# Nanobody mutations at the interface with a putative polyketide cyclase

Target, a putative polyketide cyclase: MAGHTENEITIAAPVDLVWDMTNDLERWPELFSEYASCEVLSREANTVTFRLTMHPDENGKVWSWVSERTADREKLVVRARRVETGPFEYMNIVWEYEETPDGTRMHWTQDFAMKPDAPVDDAGMTDIINRNSPIQMALIRDRIEEVSCTTP

Starting nanobody, numbered sequentially: QVQLQESGGGLVQAGGSLRLSCAASGRTDSIIAMGWFRQAPGKEREFVTAILWRYGYTNYADSVKGRFTISRDNAKNTAYLQMNSLKPEDTAVYYCAGMKTYRRYRAENFDYWGQGTQVTVSS

The two are predicted to dock like this:
Amino acid sequence: MAGHTENEITIAAPVDLVWDMTNDLERWPELFSEYASCEVLSREANTVTFRLTMHPDENGKVWSWVSERTADREKLVVRARRVETGPFEYMNIVWEYEETPDGTRMHWTQDFAMKPDAPVDDAGMTDIINRNSPIQMALIRDRIEEVSCTTP
Amino acid sequence: QVQLQESGGGLVQAGGSLRLSCAASGRTDSIIAMGWFRQAPGKEREFVTAILWRYGYTNYADSVKGRFTISRDNAKNTAYLQMNSLKPEDTAVYYCAGMKTYRRYRAENFDYWGQGTQVTVSS
Repeated sequence: MAGHTENEITIAAPVDLVWDMTNDLERWPELFSEYASCEVLSREANTVTFRLTMHPDENGKVWSWVSERTADREKLVVRARRVETGPFEYMNIVWEYEETPDGTRMHWTQDFAMKPDAPVDDAGMTDIINRNSPIQMALIRDRIEEVSCTTP
Repeated sequence: QVQLQESGGGLVQAGGSLRLSCAASGRTDSIIAMGWFRQAPGKEREFVTAILWRYGYTNYADSVKGRFTISRDNAKNTAYLQMNSLKPEDTAVYYCAGMKTYRRYRAENFDYWGQGTQVTVSS
């Protein structure tokens, strides 16, 4: 059995700004509340390999992993996967961006399966992602809209 | 702190062009936007244009849209103002300015200022 999530938000900002800010990996700790650091390990063409490190959890444990993402600015699509999979058998991510009359629609798709010995199963991780992603997307929206409002 | 140094001002005939430069030095990593203001004799300092430093997004006063272009070179910490189709009413002292915090482009919200460079457009 596998897990699948889709979450989206509309951001009142131009698509180019939304793309640039959400793909600016060095600034992710400023954009996402859950990440303590994001370190770029390598860049090859449109593909970036990077290490994410979260803030300590309730037990003081620090989670960190390596992911790979490939950005296609012409199609407004980003595809990513965990390289260090941790509790996942796999975790594959797609980010899609669409211009709308009200700004930019940002859509996140996650396809995953949990390892048999993971602390949560596919359904549990699905619930966690669907609770957390809208929170992170709203924070990202608020930050980007703040930057977009820097005008005369 | 941050130091801003303008260059490129001068005298030009109406319809002509000038390019201003603003080199930033010091703690330039604190700058989130750079821009240009101008002040003509007897008038208040007015916004001309600004650019978001990291992402390159630009804003222009209506009076200069289509004639002026702001750009930047992040590696050199330098902003440029290309002024085309200059008019006598563009005559002013042009000030480079830098901003530390995302705020509206009002003079009071800019933290760093250059000394100004004179642009004079003769009819």

All structures and binding outcomes were computed, and none was measured experimentally.

## CDR2 and CDR3 contacts

The first variant combined L52F and Y102I, at two binder positions that rested against target V147. Benchmarked against the starting design, the initial reference, it ranked far lower for predicted binding. No reliable pose emerged, and the mutations' effects could not be separated.

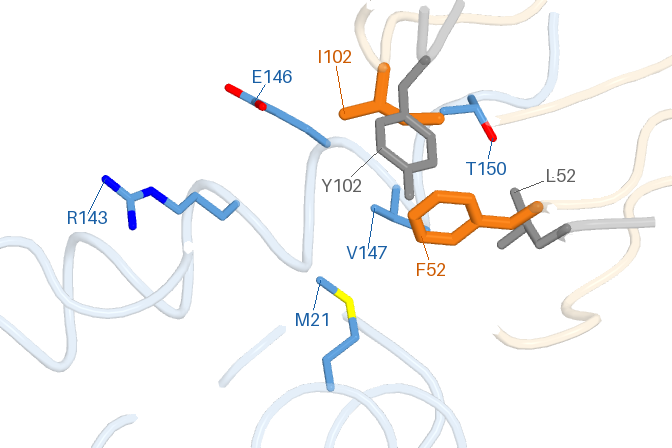
L52F and Y102I near target M21 and V147, with old side chains gray, new ones orange and target residues blue. These views use one predicted model apiece and draw its polar contacts as dashes; the description keeps to bonds found in a majority of the models.

R106Q replaced an arginine that hydrogen-bonded to the backbone of target P152. The variant was predicted to bind more loosely than the reference. Its placement was uncertain, but the shorter, neutral glutamine may have served the target's C-terminus less well.

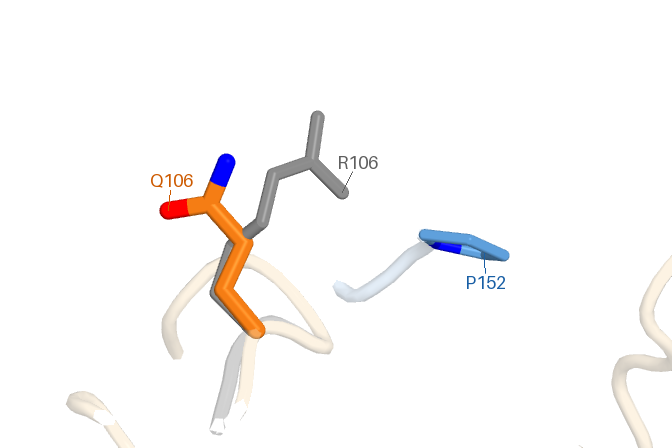
R106Q beside target P152, overlaid on the reference pose.

L52F was next paired with Y57R. The leucine touched target V147, while the tyrosine lay against target D16 and L17 and hydrogen-bonded to their backbone and to D20. The computed effect was strongly unfavorable. With no dependable pose, the cause remained open.

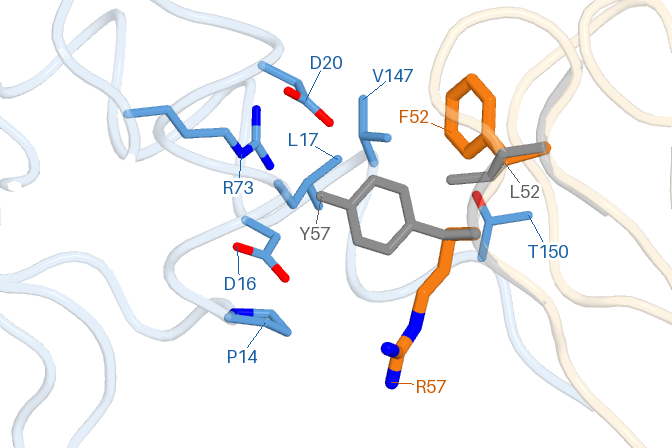
L52F and Y57R on the reference pose, near target D16, L17, D20 and V147.

R54H and R103E replaced two arginines. Binder R54 formed salt bridges with target D24 and E26 but also pressed against the positive R27, whereas binder R103 had no steady contact. After these mutations, the binder was predicted to bind more tightly, and both entered the reference. H54 packed against target R27, E103 grazed target E146 and V147, and binder Y102 gained contact with target E30. Relief of repulsion from R27 may have outweighed the lost salt bridges, although neither mutation was tested alone.

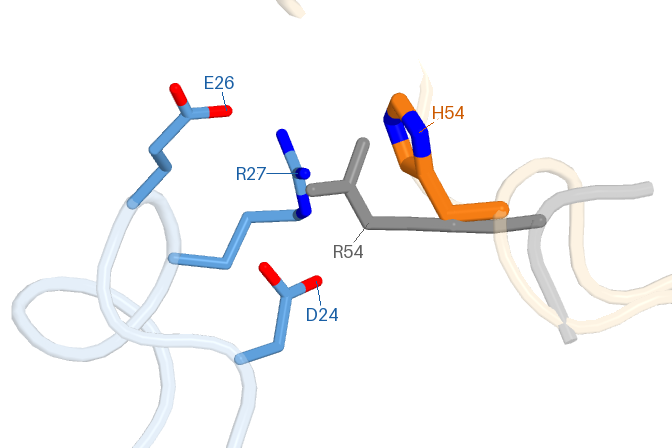
R54H among target D24, E26 and R27.

## The tyrosines and their neighbors

Y102N and R104H altered CDR3, where the tyrosine contacted target M21, E30, R143 and V147 and the arginine formed a salt bridge with target E146. In this variant, the modelled hold on the target was much weaker. No pose was well defined, so lost aromatic packing and lost charge pairing both remained plausible causes.

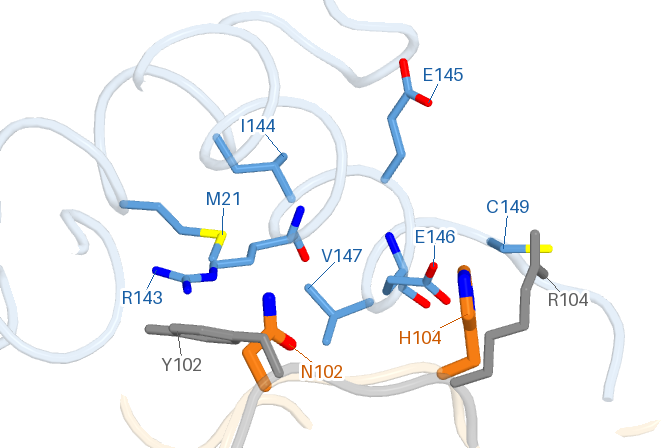
Y102N and R104H on the reference pose, near target M21, R143, E146 and V147.

I32Y changed a CDR1 residue that brushed target E30, and Y57H accompanied it at the tyrosine bonded to target D16, L17 and D20. The predicted consequence for complex formation was a large loss. The binder could not be placed reliably, leaving each mutation's share unknown.

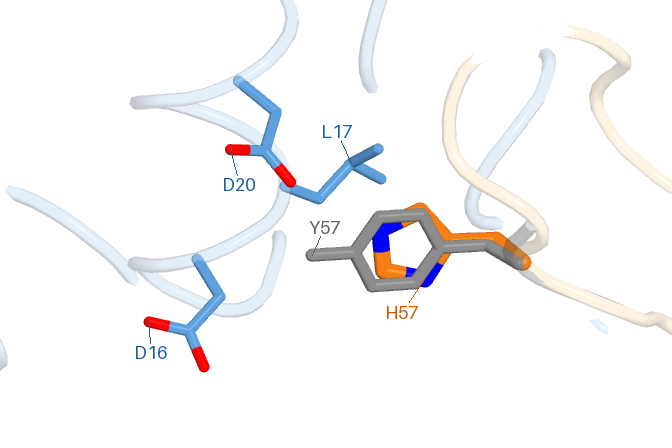
Y57H overlaid on the reference pose beside target D16, L17 and D20.

Y57N and R104E replaced that same tyrosine and the arginine paired with target E146. Against the reference, the variant ranked far lower for computed binding. Its pose was uncertain, but glutamate could have repelled E146, and asparagine offered less packing surface.

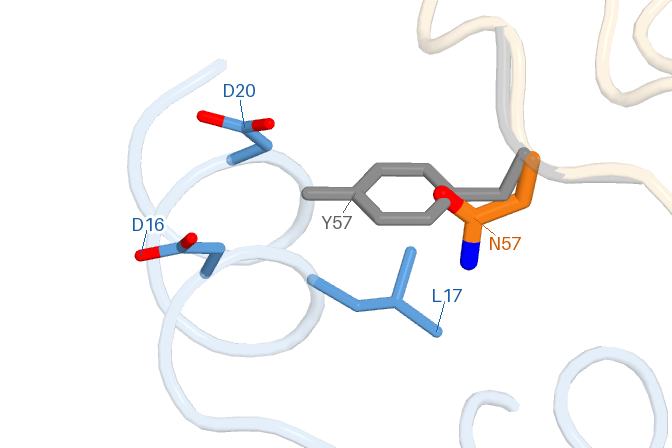
Y57N on the reference pose, with target D16, L17 and D20.

N59S and Y105F altered an asparagine hydrogen-bonded to the backbone of target C149 and a tyrosine resting on target V147. Binding was expected to be much looser than for the reference. No trustworthy pose resulted; serine's shorter reach or the missing tyrosine hydroxyl might have mattered.

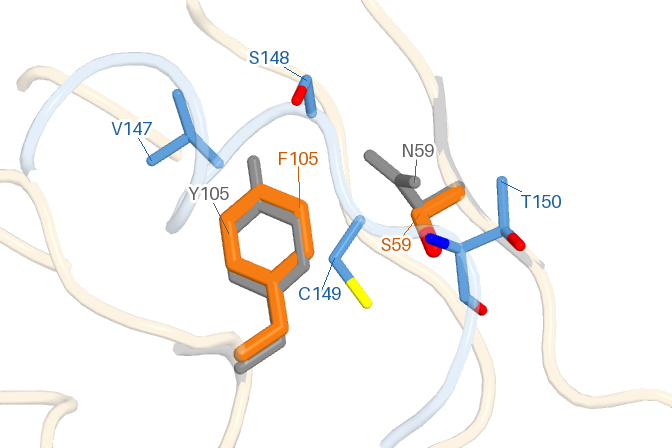
N59S and Y105F on the reference pose, along target V147 to T150.

Y57H was then made alone, at the contact with target D16, L17 and D20. Its predicted effect was strongly unfavorable. Histidine still touched L17 but made none of the hydrogen bonds, suggesting that tyrosine's length and hydroxyl suited this site.

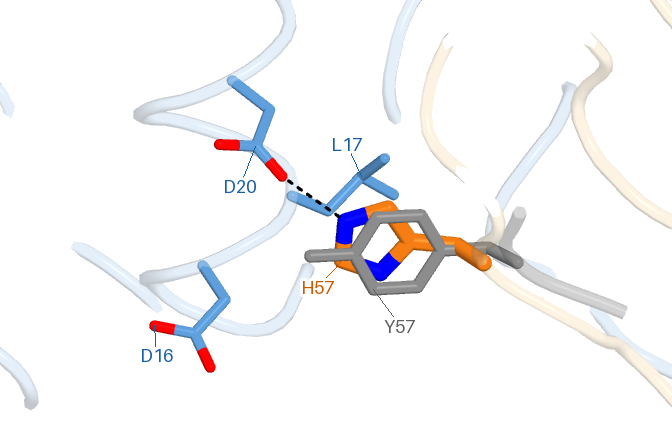
Y57H beside target D16, L17 and D20.

Y55F and Y102D changed two tyrosines. The first lay against target D20, M21 and D24, hydrogen-bonding to D24, and the second contacted target M21, E30, R143 and V147. After these mutations, the binder was predicted to bind far more loosely. Its position was unresolved, but aspartate was plausibly a poor match for nonpolar M21 and V147 and acidic E30.

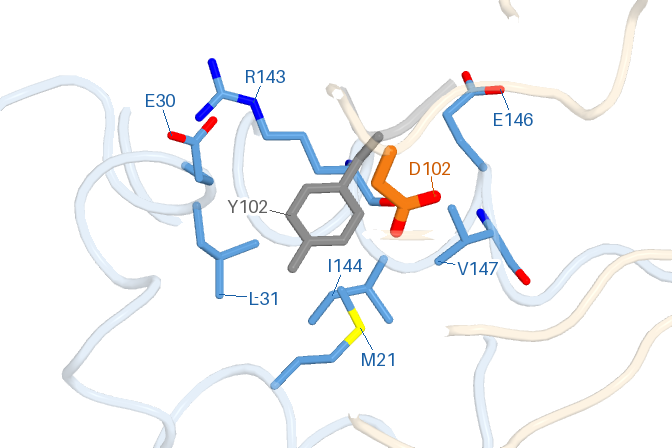
Y102D on the reference pose, among target M21, E30, R143 and V147.

Y55R and Y102F replaced the same tyrosines, which shared target M21 as a contact. The computed hold on the target was much weaker. Without a reliable pose, the added charge at binder position 55 could not be distinguished from the lost hydroxyl at 102 as the cause.

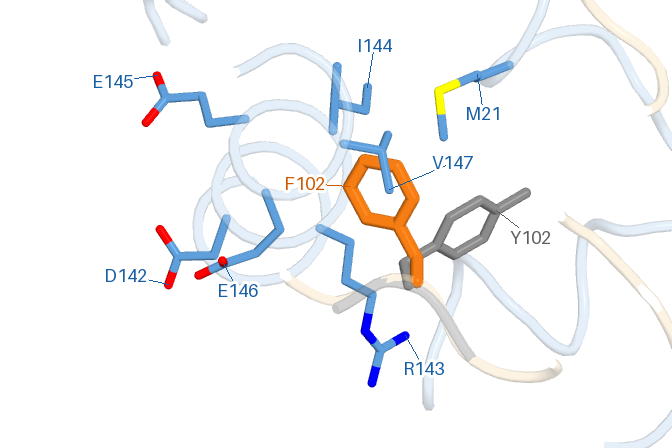
Y102F on the reference pose, near target M21, R143 and V147.

I32Y was made alone, where isoleucine only skimmed target E30. The modelled consequence for complex formation was a large loss. No convincing pose emerged, but with so little contact to lose, tyrosine's added bulk was a plausible cause.

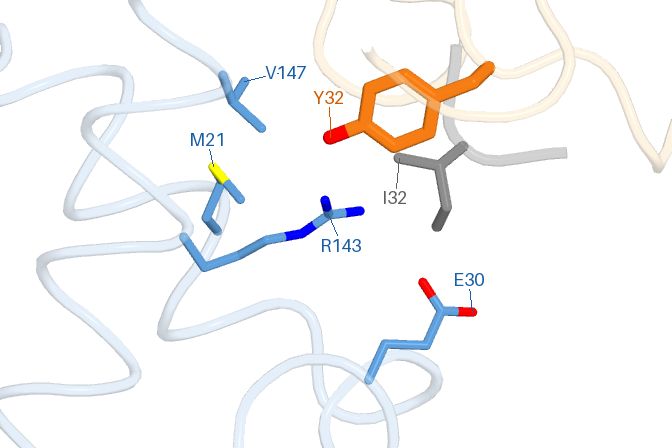
I32Y with target M21, E30, R143 and V147.

Y55F and R106H changed the tyrosine bonded to target D24 and an arginine now only lightly touching target P152. Compared with the reference, the variant ranked far lower for predicted binding. Its pose was uncertain, and the contacts did not settle the cause.

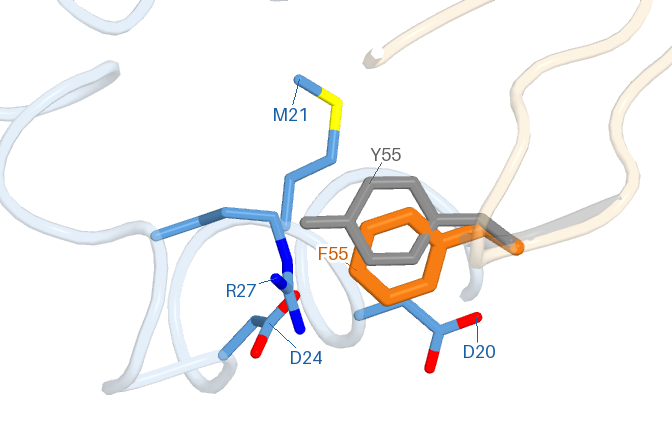
Y55F on the reference pose, beside target D20, M21 and D24.

## The target surface from D20 to E30

H54W and K100N replaced a histidine lying against target R27 and a lysine grazing target E30. The variant was predicted to bind more tightly than the reference and took its place. W54 and N100 kept those respective contacts. Binder N59 gained a hydrogen bond to the backbone of target S148 and contact with T150, and binder Y102 reached target L31. Tryptophan's broad ring may have suited R27, though K100N could also have contributed.

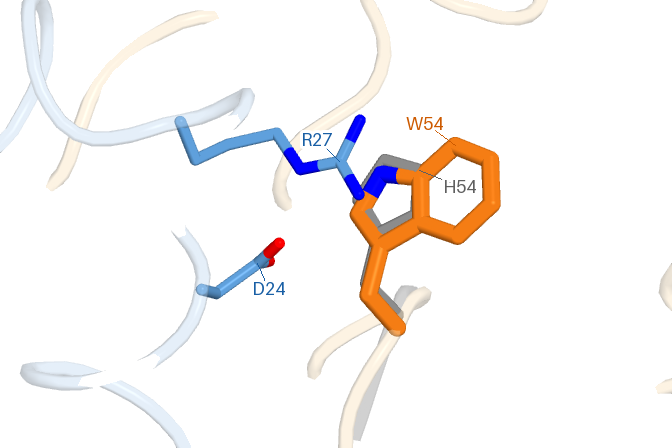
H54W beside target D24 and R27.

Y55I replaced the tyrosine that covered target D20, M21 and D24 and hydrogen-bonded to D24. The computed effect was favorable, and the mutation was carried forward. Isoleucine kept the packing without the hydrogen bond, binder L52 gained contact with target M21, and the backbone of binder R104 bonded to target E146. The D24 bond thus appeared dispensable, and the smaller side chain may have let neighboring residues settle closer.

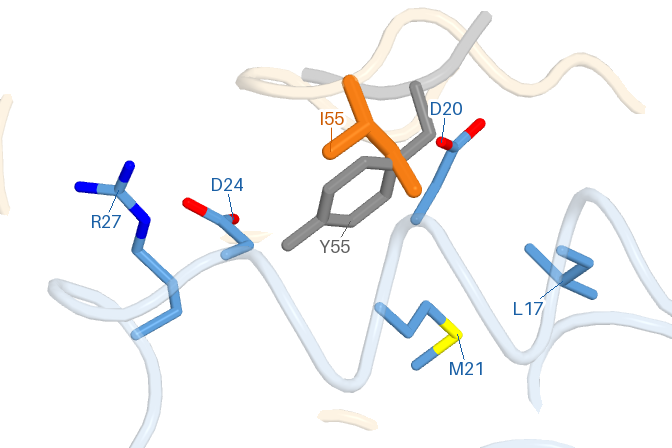
Y55I among target D20, M21 and D24.

## The target's C-terminal segment

N59S and Y105F were applied to the updated reference, where the asparagine engaged target S148 and T150 and the tyrosine touched target V147. The predicted hold on the target was much weaker. Again no reliable pose formed, suggesting that at least one of the original side chains mattered in both backgrounds.

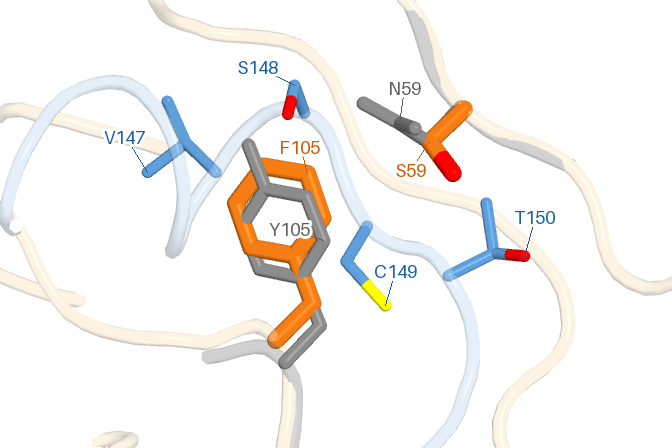
N59S and Y105F overlaid on the reference pose near target V147, S148 and T150.

W54R and R104K replaced the tryptophan on target R27 and an arginine that paired with target E146, touched C149 and bonded to the T151 backbone. The computed consequence for complex formation was a large loss. The pose shifted: R54 only brushed target D24, K104 touched target E146 without a salt bridge, and binder R106 lost target P152. Renewed repulsion from R27 or lysine's more limited hydrogen bonding may have been responsible.

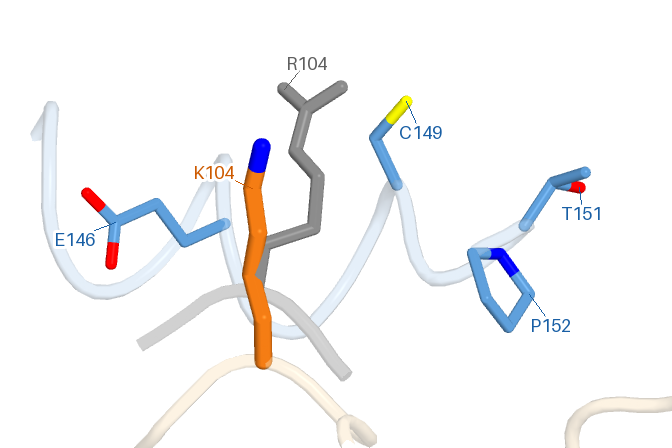
R104K with target E146, C149, T151 and P152.

Y102F and Y105L changed two tyrosines on target V147, the first also contacting M21, E30, L31 and R143. Benchmarked against the reference, the variant ranked far lower for predicted binding. It had no dependable pose, and either the lost hydroxyl at binder position 102 or the lost ring at 105 could have contributed.

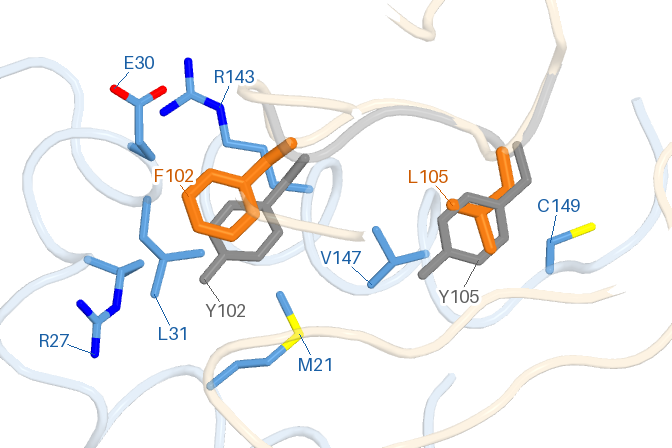
Y102F and Y105L on the reference pose, near target M21, E30, L31, R143 and V147.

## The whole interface

The best design carried R54W, Y55I, K100N and R103E. It ranked far above the starting design for predicted binding, and its interface was modelled with confidence.

Its sequence: QVQLQESGGGLVQAGGSLRLSCAASGRTDSIIAMGWFRQAPGKEREFVTAILWWIGYTNYADSVKGRFTISRDNAKNTAYLQMNSLKPEDTAVYYCAGMNTYERYRAENFDYWGQGTQVTVSS

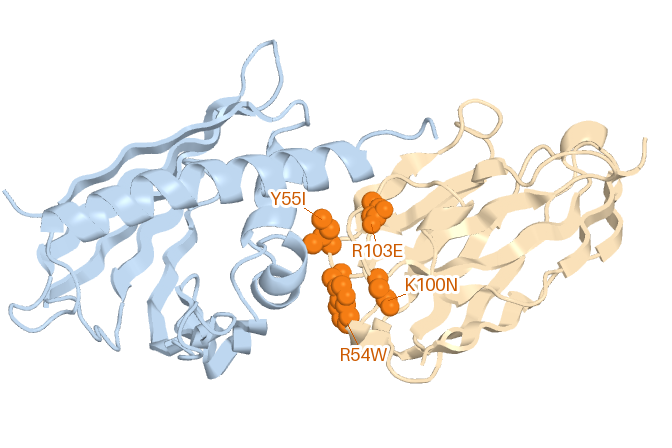
The final complex, with the target pale blue, the binder pale orange and side chains differing from the start as orange spheres.

In CDR2, the predictions favored an uncharged aromatic at 54 against target R27, isoleucine at 55 over target D20, M21 and D24, and tyrosine at 57 against target L17. Histidine was a poor substitute at 57, although the tyrosine's earlier hydrogen bonds were absent from the final model. Binder L52 added nonpolar packing on target M21 and V147, and binder N59 bonded to the target backbone.

In CDR3, they favored tyrosines at 102 and 105 around target V147, arginine at 104 for target E146, and arginine at 106 for target P152. Evidence for binder positions 52, 54, 59, 102, 104 and 105 came only from paired mutations, as did that for the peripheral N100 and E103.

Overall, the predictions argued against positive charge facing target R27, a bulky tyrosine at binder position 32, and replacing the CDR3 tyrosines or arginines that contacted the target, even with similar residues.